# Design review: a minibinder against a coral snake C-type lectin

A tyrosine stands among acidic side chains and small alanines on one helix of the target, a C-type lectin from Micrurus corallinus. That helix and the loops beside it form the site considered here, and the binder is a helical miniprotein of 92 residues.

Target sequence: YTCPIDWLSRNGLCYKLFDDTKTWPDAEIFCRKHKPGCHLTSIHSEAESADLAEYIYDYLKSEKNVWIGLNDPQKERIWEWTDRSSTNYTSWNEGEPNNSWNKEYCVHLLASQGYLKWNDTPCESLFAFICRCQF

Starting binder: DRILRRFELGELYERSDALFDRVIASERDPEIRARLRRLQERFRANLGASAEVFSGLKAQAEFLARLQEGTPTGRRIRALADLLREIRDVLQ

The predicted pose of the binder on its target:
Amino acid sequence: YTCPIDWLSRNGLCYKLFDDTKTWPDAEIFCRKHKPGCHLTSIHSEAESADLAEYIYDYLKSEKNVWIGLNDPQKERIWEWTDRSSTNYTSWNEGEPNNSWNKEYCVHLLASQGYLKWNDTPCESLFAFICRCQF
Amino acid sequence: DRILRRFELGELYERSDALFDRVIASERDPEIRARLRRLQERFRANLGASAEVFSGLKAQAEFLARLQEGTPTGRRIRALADLLREIRDVLQ
């Protein structure tokens, strides 16, 4: 399958950056409604992280942080990808995660770290986001 | 002094671009070389951008330096990250 124009094609998957800002839950819903098998993206290696960082840089119209599909739905610092994939790979920014035990936090890529590092923040923040779709 | 800072910035841009050229020419790993070329393209496209943009470019250079740690090109990539940090600092 060939990914649509302006989508990143990598290892049989298609990734799309959306410059419009949304809360994390709205972004995940948007991805799921776009096509069956779509979610906010997961990240599983340094190589994937680097490829996504370059893609974001090429297509994001203005500098802003970018949601990815990791959150803590139990509010117990148990991070889960929305696509249910493994959480073995991490790239937390120094000192992260730092969320409170009684709040749901969501994870974004840091523009100030070249989109290579992760930060947790309240899920109501408005950021750009990346969907990853299995076609 | 804004005039002196802009002159200093121009010199940092030129030094950074020259170092990019040298590192790319000497890097033997074709994947790292390709990533360095793309990083140079991003650097050139963002001349005059904000301090936060250059903080991100510095972080990308540091990532590549870590992949090449212990090699002569790794030290040069680290020096490139330092120049990008200097640009960030001038812009702040």
């Amino acid at each position: 399958y060939t990914c649509p124009i302006d989508w990143l094609s990598r290892n049989g998957l298609c990734y799309k950056l959306f410059d419009d800002t949304k809360t994390w839950p709205d972004a995940e819903i948007f991805c799921r409604k776009h096509k069956p098998g779509c979610h906010l993206t997961s990240i599983h290696s340094e190589a994937e992280s680097a490829d996504l960082a370059e893609y974001i840089y090429d297509y994001l119209k203005s500098e802003k942080n970018v949601w990815i599909g990791l959150n803590d739905p139990q509010k117990e610092r148990i991070w889960e990808w929305t696509d249910r994939s493994s959480t073995n790979y991490t790239s937390w920014n120094e000192g992260e995660p730092n969320n409170s035990w009684n709040k749901e936090y969501c994870v974004h890529l840091l523009a100030s770290q070249g989109y290579l590092k992760w930060n947790d923040t309240p899920c109501e923040s408005l950021f750009a986001f990346i969907c990853r779709c299995q076609f | 002094d804004r005039i002196l800072r802009r002159f200093e910035l121009g010199e940092l841009y030129e030094r950074s671009d020259a170092l990019f050229d040298r590192v790319i020419a000497s890097e033997r790993d074709p994947e790292i070389r390709a990533r360095l070329r793309r990083l140079q393209e991003r650097f050139r496209a963002n001349l005059g951008a904000s301090a936060e943009v250059f903080s991100g470019l510095k972080a990308q250079a540091e990532f590549l330096a870590r992949l090449q740690e212990g090699t002569p090109t790794g030290r040069r990539i680290r020096a490139l990250a330092d120049l990008l940090r200097e640009i960030r600092d001038v812009l702040q």

Nothing here is measured in a laboratory: the structures and the effect of each change are all computed predictions. Each variant is compared with the parent sequence, meaning the best design up to that point, and every change is made in the binder.

## 1. Q60M

Methionine replaces glutamine on helix 3. The starting binder has no reliable placement on the target, so no partners can be assigned to Q60. The variant comes out behind in the prediction and is dropped. Its own placement is also uncertain, so contacts cannot explain the cost of losing the polar amide.

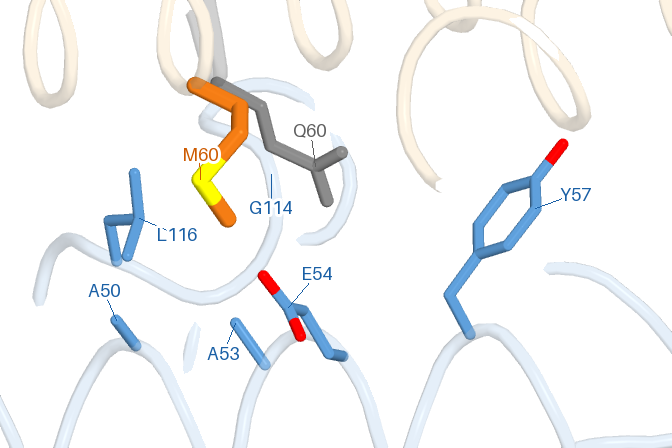
Q60M, with the old side chain in gray, the new one in orange, and target residues including A53, Y57, G114 and L116 in blue. Only one of the repeated predictions is pictured each time, with dashes for its possible hydrogen bonds; the text follows the consensus of the predictions, so the two can differ.

## 2. I3A

Binder I3, on helix 1 and without known target partners, is trimmed to alanine. Predicted binding stays about the same, and the parent sequence stands. The complex remains unsettled, leaving little to infer about this side chain.

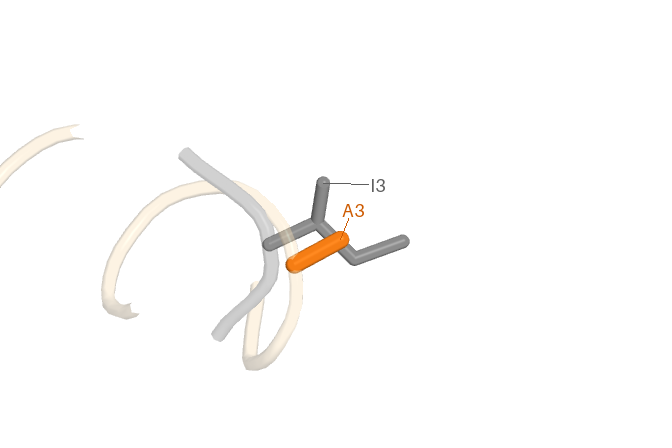
I3A, with no target residue near enough to be drawn.

## 3. R38K

On helix 2, binder R38 becomes lysine, which keeps the positive charge; the arginine's contacts are undefined at this stage. The change is predicted to impair binding and is set aside. Lysine offers fewer hydrogen-bond donors than arginine, which might matter, but there is no dependable structure to check this against.

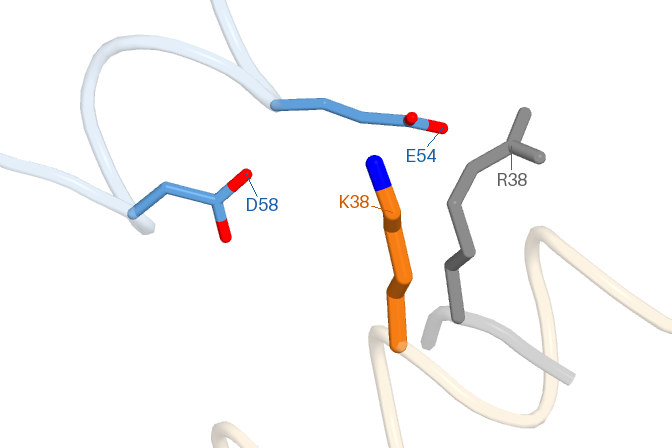
R38K beside target E54 and D58.

## 4. R42P

Proline takes the place of binder R42, a turn further along helix 2 and likewise without assignable contacts. The prediction puts this variant behind the parent sequence. It has no trustworthy placement either, though proline lacks the backbone NH that a helix needs and may distort this one.

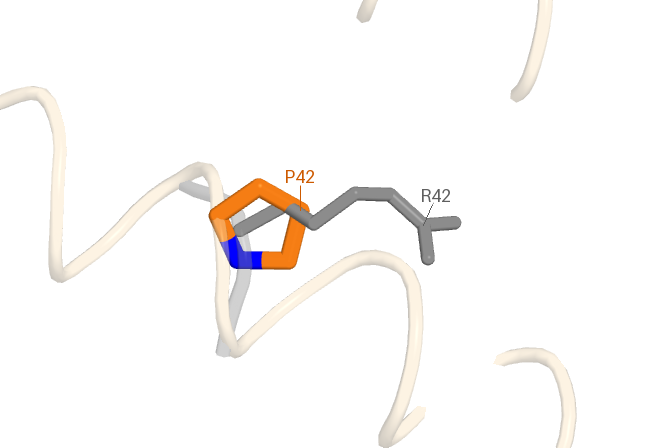
R42P, with the old binder laid onto the new pose and no target residue close enough to show.

## 5. S55L

The small, polar S55 on binder helix 3, whose partners are unresolved, becomes leucine. Predicted binding suffers, so serine stays. The variant still finds no definite position on the target, and either the added bulk or the missing hydroxyl could be responsible.

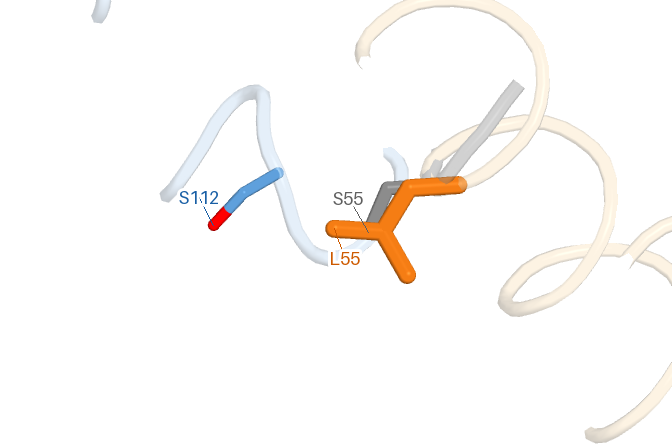
S55L next to target S112.

## 6. R66K

Binder R66 on helix 3, with no established contacts, changes to lysine. This variant falls behind in the prediction and is not kept. Since the charge is preserved, arginine's reach or geometry may be what matters, although the modelled complex is too uncertain to say.

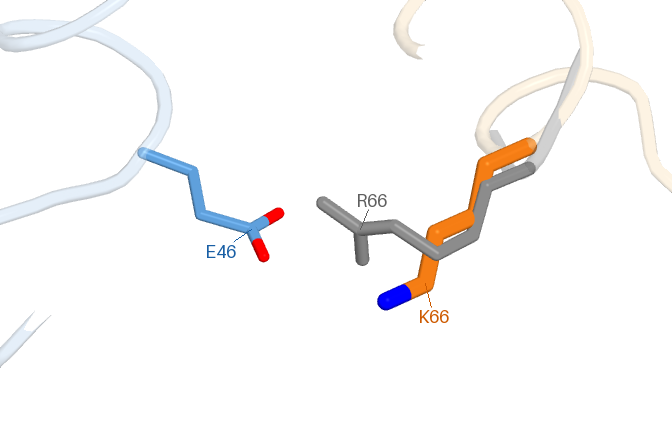
R66K near target E46.

## 7. V53Y

Tyrosine replaces V53 on binder helix 3, where the valine has no identifiable partner. The variant comes out ahead in the prediction and becomes the parent sequence. The binder now takes a definite position, with Y53 resting against target Y57 and E63 and making a backbone hydrogen bond to E63. A broad aromatic ring probably gives the target's tyrosine a packing surface that valine is too short to supply.

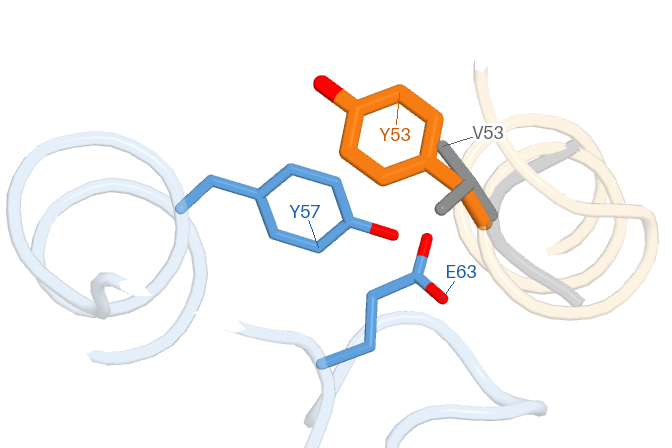
V53Y with target Y57 and E63.

## 8. E52I

Binder E52 on helix 3 becomes isoleucine. The glutamate lies against target A111 and S112, with its carboxylate near that of target E63. The change is predicted to improve binding greatly and is carried forward. I52 contacts target E63 and A111. The likely gain is relief from repulsion between negative charges, together with a nonpolar surface suited to the alanine and to the glutamate's carbon stem.

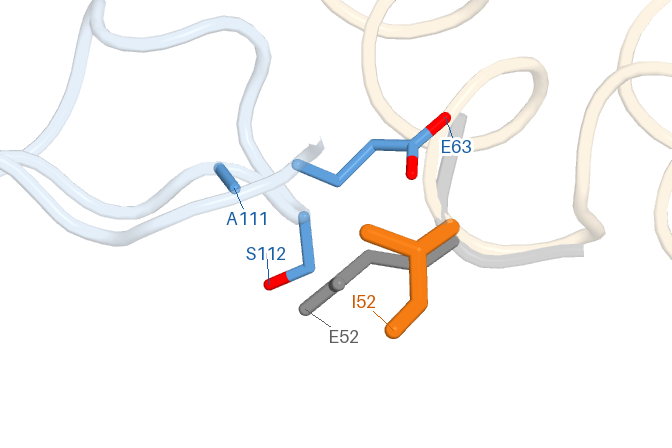
E52I among target E63, A111 and S112.

## 9. Q60M

Methionine is tried at binder position 60 in the current parent sequence. Here Q60 leans on target Y57 and hydrogen-bonds to the backbone of target G114. The variant lands far behind in the prediction and is discarded. It no longer has a reliable placement. Methionine's side chain cannot donate a hydrogen bond, so losing the link to this target loop is a plausible cause.

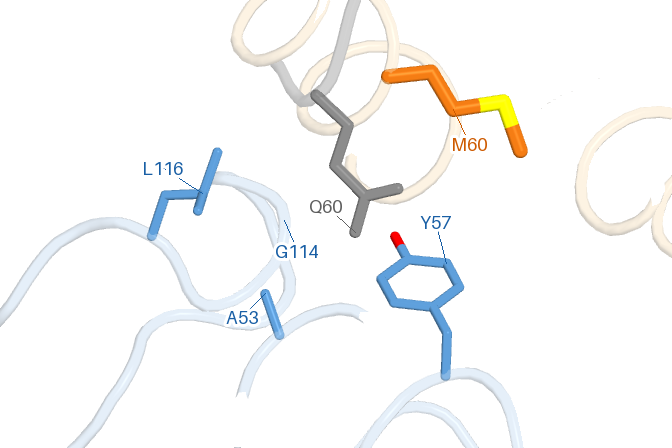
Q60M laid onto the earlier design's pose, with target A53, Y57, G114 and L116.

## 10. L4A

Alanine replaces binder L4, a helix 1 residue with no consistent target contact. The prediction is essentially unchanged, and leucine is retained. A4 makes no lasting contact either, which suggests that this position lies outside the interface.

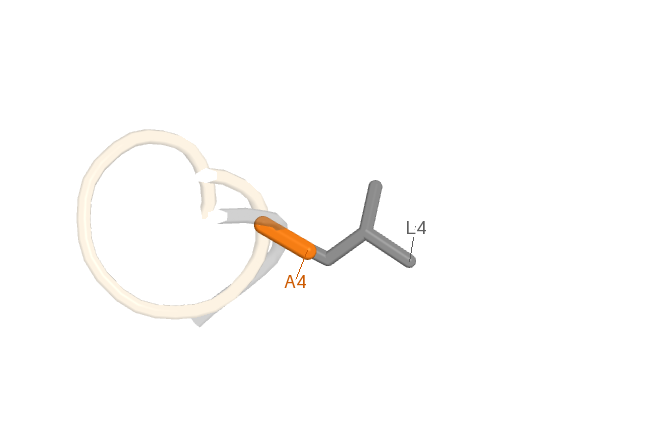
L4A, with no target residue within drawing range.

## 11. R38P

Binder R38, which now forms a salt bridge from helix 2 to target E54, becomes proline. The change is predicted to impair binding severely and is dropped. P38 has no stable target partner, and the hydrogen bond from binder Q60 to target G114 also disappears. Beyond removing a charge, proline may bend helix 2 enough to shift how helix 3 sits.

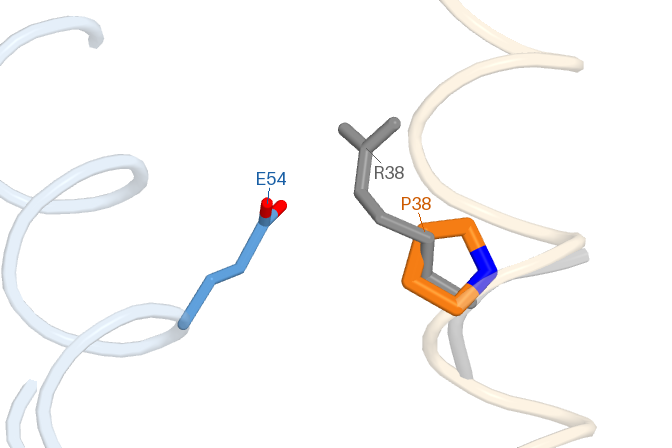
R38P near target E54.

## 12. R38Y

Tyrosine is substituted for the same binder arginine, the salt-bridge partner of target E54. This variant comes out far behind in the prediction, and R38 stays. The binder's position becomes uncertain. Tyrosine fits a helix much more readily than proline, so the lost charge pairing is the likelier explanation. The earlier lysine result hints that arginine's shape matters as well.

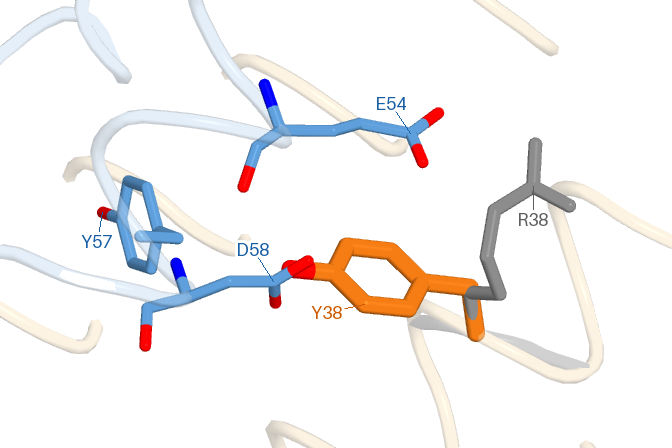
R38Y laid onto the earlier design's pose, with target E54, Y57 and D58.

## 13. I52V

Binder I52, in contact with target E63 and A111, is shortened by one carbon to valine. The two designs are about level in the prediction, so the parent sequence keeps isoleucine. V52 meets the same target residues. Both side chains are uncharged and branched, which supports the idea that removing the glutamate matters more than the exact size of its replacement.

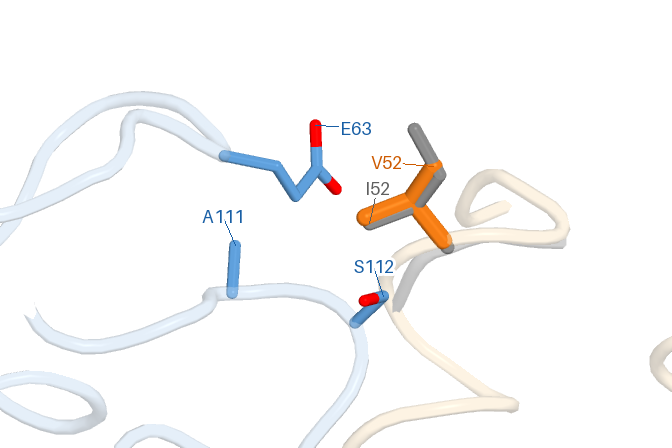
I52V alongside target E63, A111 and S112.

## 14. Q60H

Histidine replaces binder Q60, which touches target Y57 and hydrogen-bonds to the backbone of target G114. The change is predicted to improve binding and joins the parent sequence. H60 keeps that bond and nestles against target A53, G114 and L116, although binder S50 loses a hydrogen bond to target E63. The ring seems to combine a hydrogen-bond donor, which methionine lacks, with a flat surface that fits here better than glutamine.

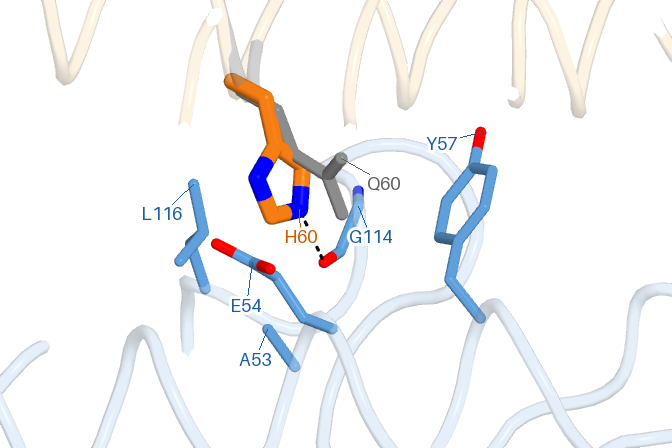
Q60H with target A53, E54, Y57, G114 and L116.

## 15. R38P

With H60 in place, proline is introduced at binder R38, which still pairs with target E54. Predicted binding drops sharply, and the change is rejected. P38 holds no regular contact with the target. Binder R42 also loses its salt bridge to target E54, and binder F63 comes away from target L116. As before, the damage extends to helix 3, consistent with a disturbed helical framework.

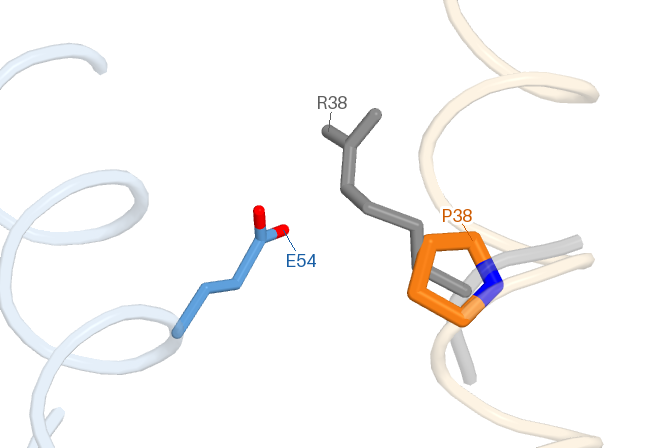
R38P shown with target E54.

## 16. S55A

Binder S55 on helix 3, hydrogen-bonded to the backbone of target S112, becomes alanine. The variant comes out behind in the prediction and is not adopted. A55 only grazes S112. Since both alanine and the larger leucine trail serine, the hydroxyl is probably the useful feature at this position.

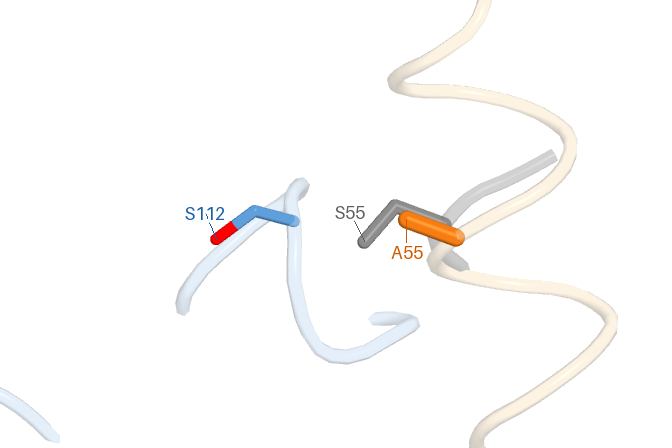
S55A beside target S112.

## 17. G56L

Leucine replaces G56 on binder helix 3, where glycine makes glancing contact with target Y57 and the loop from A111 to G114. The prediction places this variant far behind, so glycine remains. No dependable arrangement of the complex emerges. The helix appears to pass so close to the target here that a bulky side chain has nowhere to go.

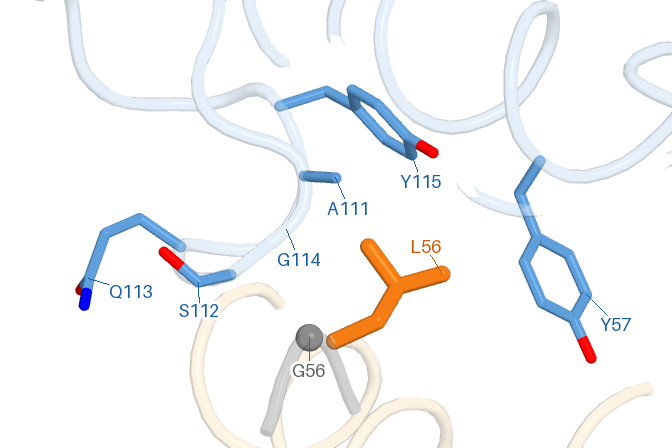
G56L with target Y57 and residues A111 through Y115.

## 18. Y53D

Binder Y53 on helix 3 changes to aspartate. In the current parent sequence, it lies against target Y57 and makes a backbone hydrogen bond to it. The change is predicted to impair binding heavily and is left out. The binder loses its defined position, recalling the uncertainty seen with valine. Removing the aromatic surface is the probable cause, perhaps compounded by a new negative charge near target E63.

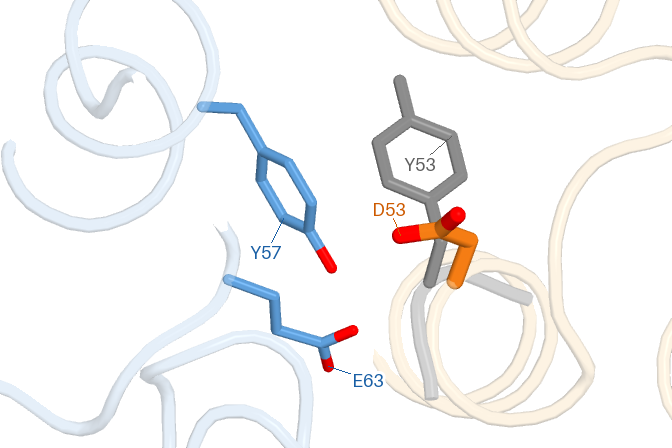
Y53D near target Y57 and E63.

## 19. R35V

Valine replaces binder R35, which forms salt bridges from helix 2 to target D51 and E54. The variant comes out far behind in the prediction, leaving the parent sequence as it is. Its placement is unreliable, so no new contacts can be described. A short nonpolar side chain presumably can neither reach these carboxylates nor offset their charge.

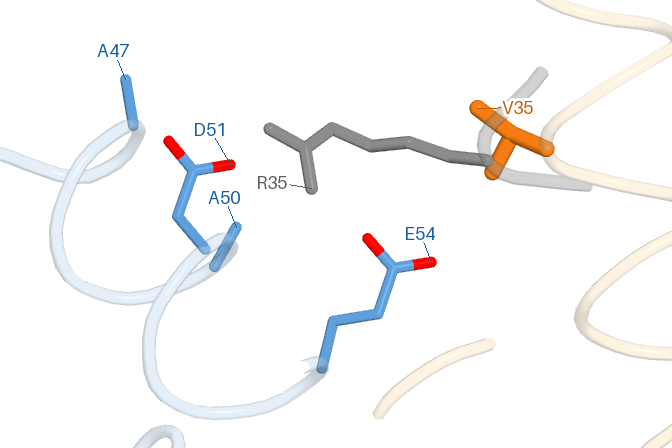
R35V with target A47, A50, D51 and E54.

## The resulting design

The best design carries V53Y, E52I and Q60H. It comes out far ahead of the starting binder in the prediction, and its interface is modelled with confidence.

Final binder: DRILRRFELGELYERSDALFDRVIASERDPEIRARLRRLQERFRANLGASAIYFSGLKAHAEFLARLQEGTPTGRRIRALADLLREIRDVLQ

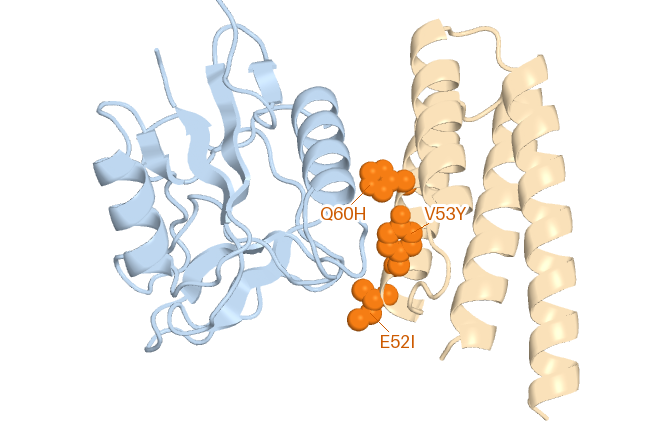
The whole final complex, with the target in pale blue, the binder in pale orange, and side chains that differ from the start as orange spheres.

## What this target wants from a binder

The predictions favor arginines facing the target's acidic helix. On binder helix 2, R35 pairs with target D51 and E54, R38 with E54, and R42 with E54 and D58. From helix 3, binder R66 reaches target E46. The evidence is firmest for R35 and R38, because R42 and R66 are varied only while the binder's placement is uncertain.

Along binder helix 3, the predictions favor an aromatic ring at position 53 against target Y57, and an uncharged, branched residue such as isoleucine or valine at 52 beside target E63. The target's loop offers its backbone for hydrogen bonds, which serine at binder position 55 and histidine at 60 serve best among the residues tried. Glycine at 56 appears to allow a close approach. Binder L57 adds packing against target Y57, binder A59 against target Q113, and binder F63 against target E46, A50 and L116, though no variant tests these positions.

On this computed evidence, a binder should avoid acidic residues at 52 and 53, bulk at 56, and side chains unable to donate a hydrogen bond at 55 and 60. It should also keep proline out of helix 2 and retain the interface arginines, for which even lysine falls short where it is tried.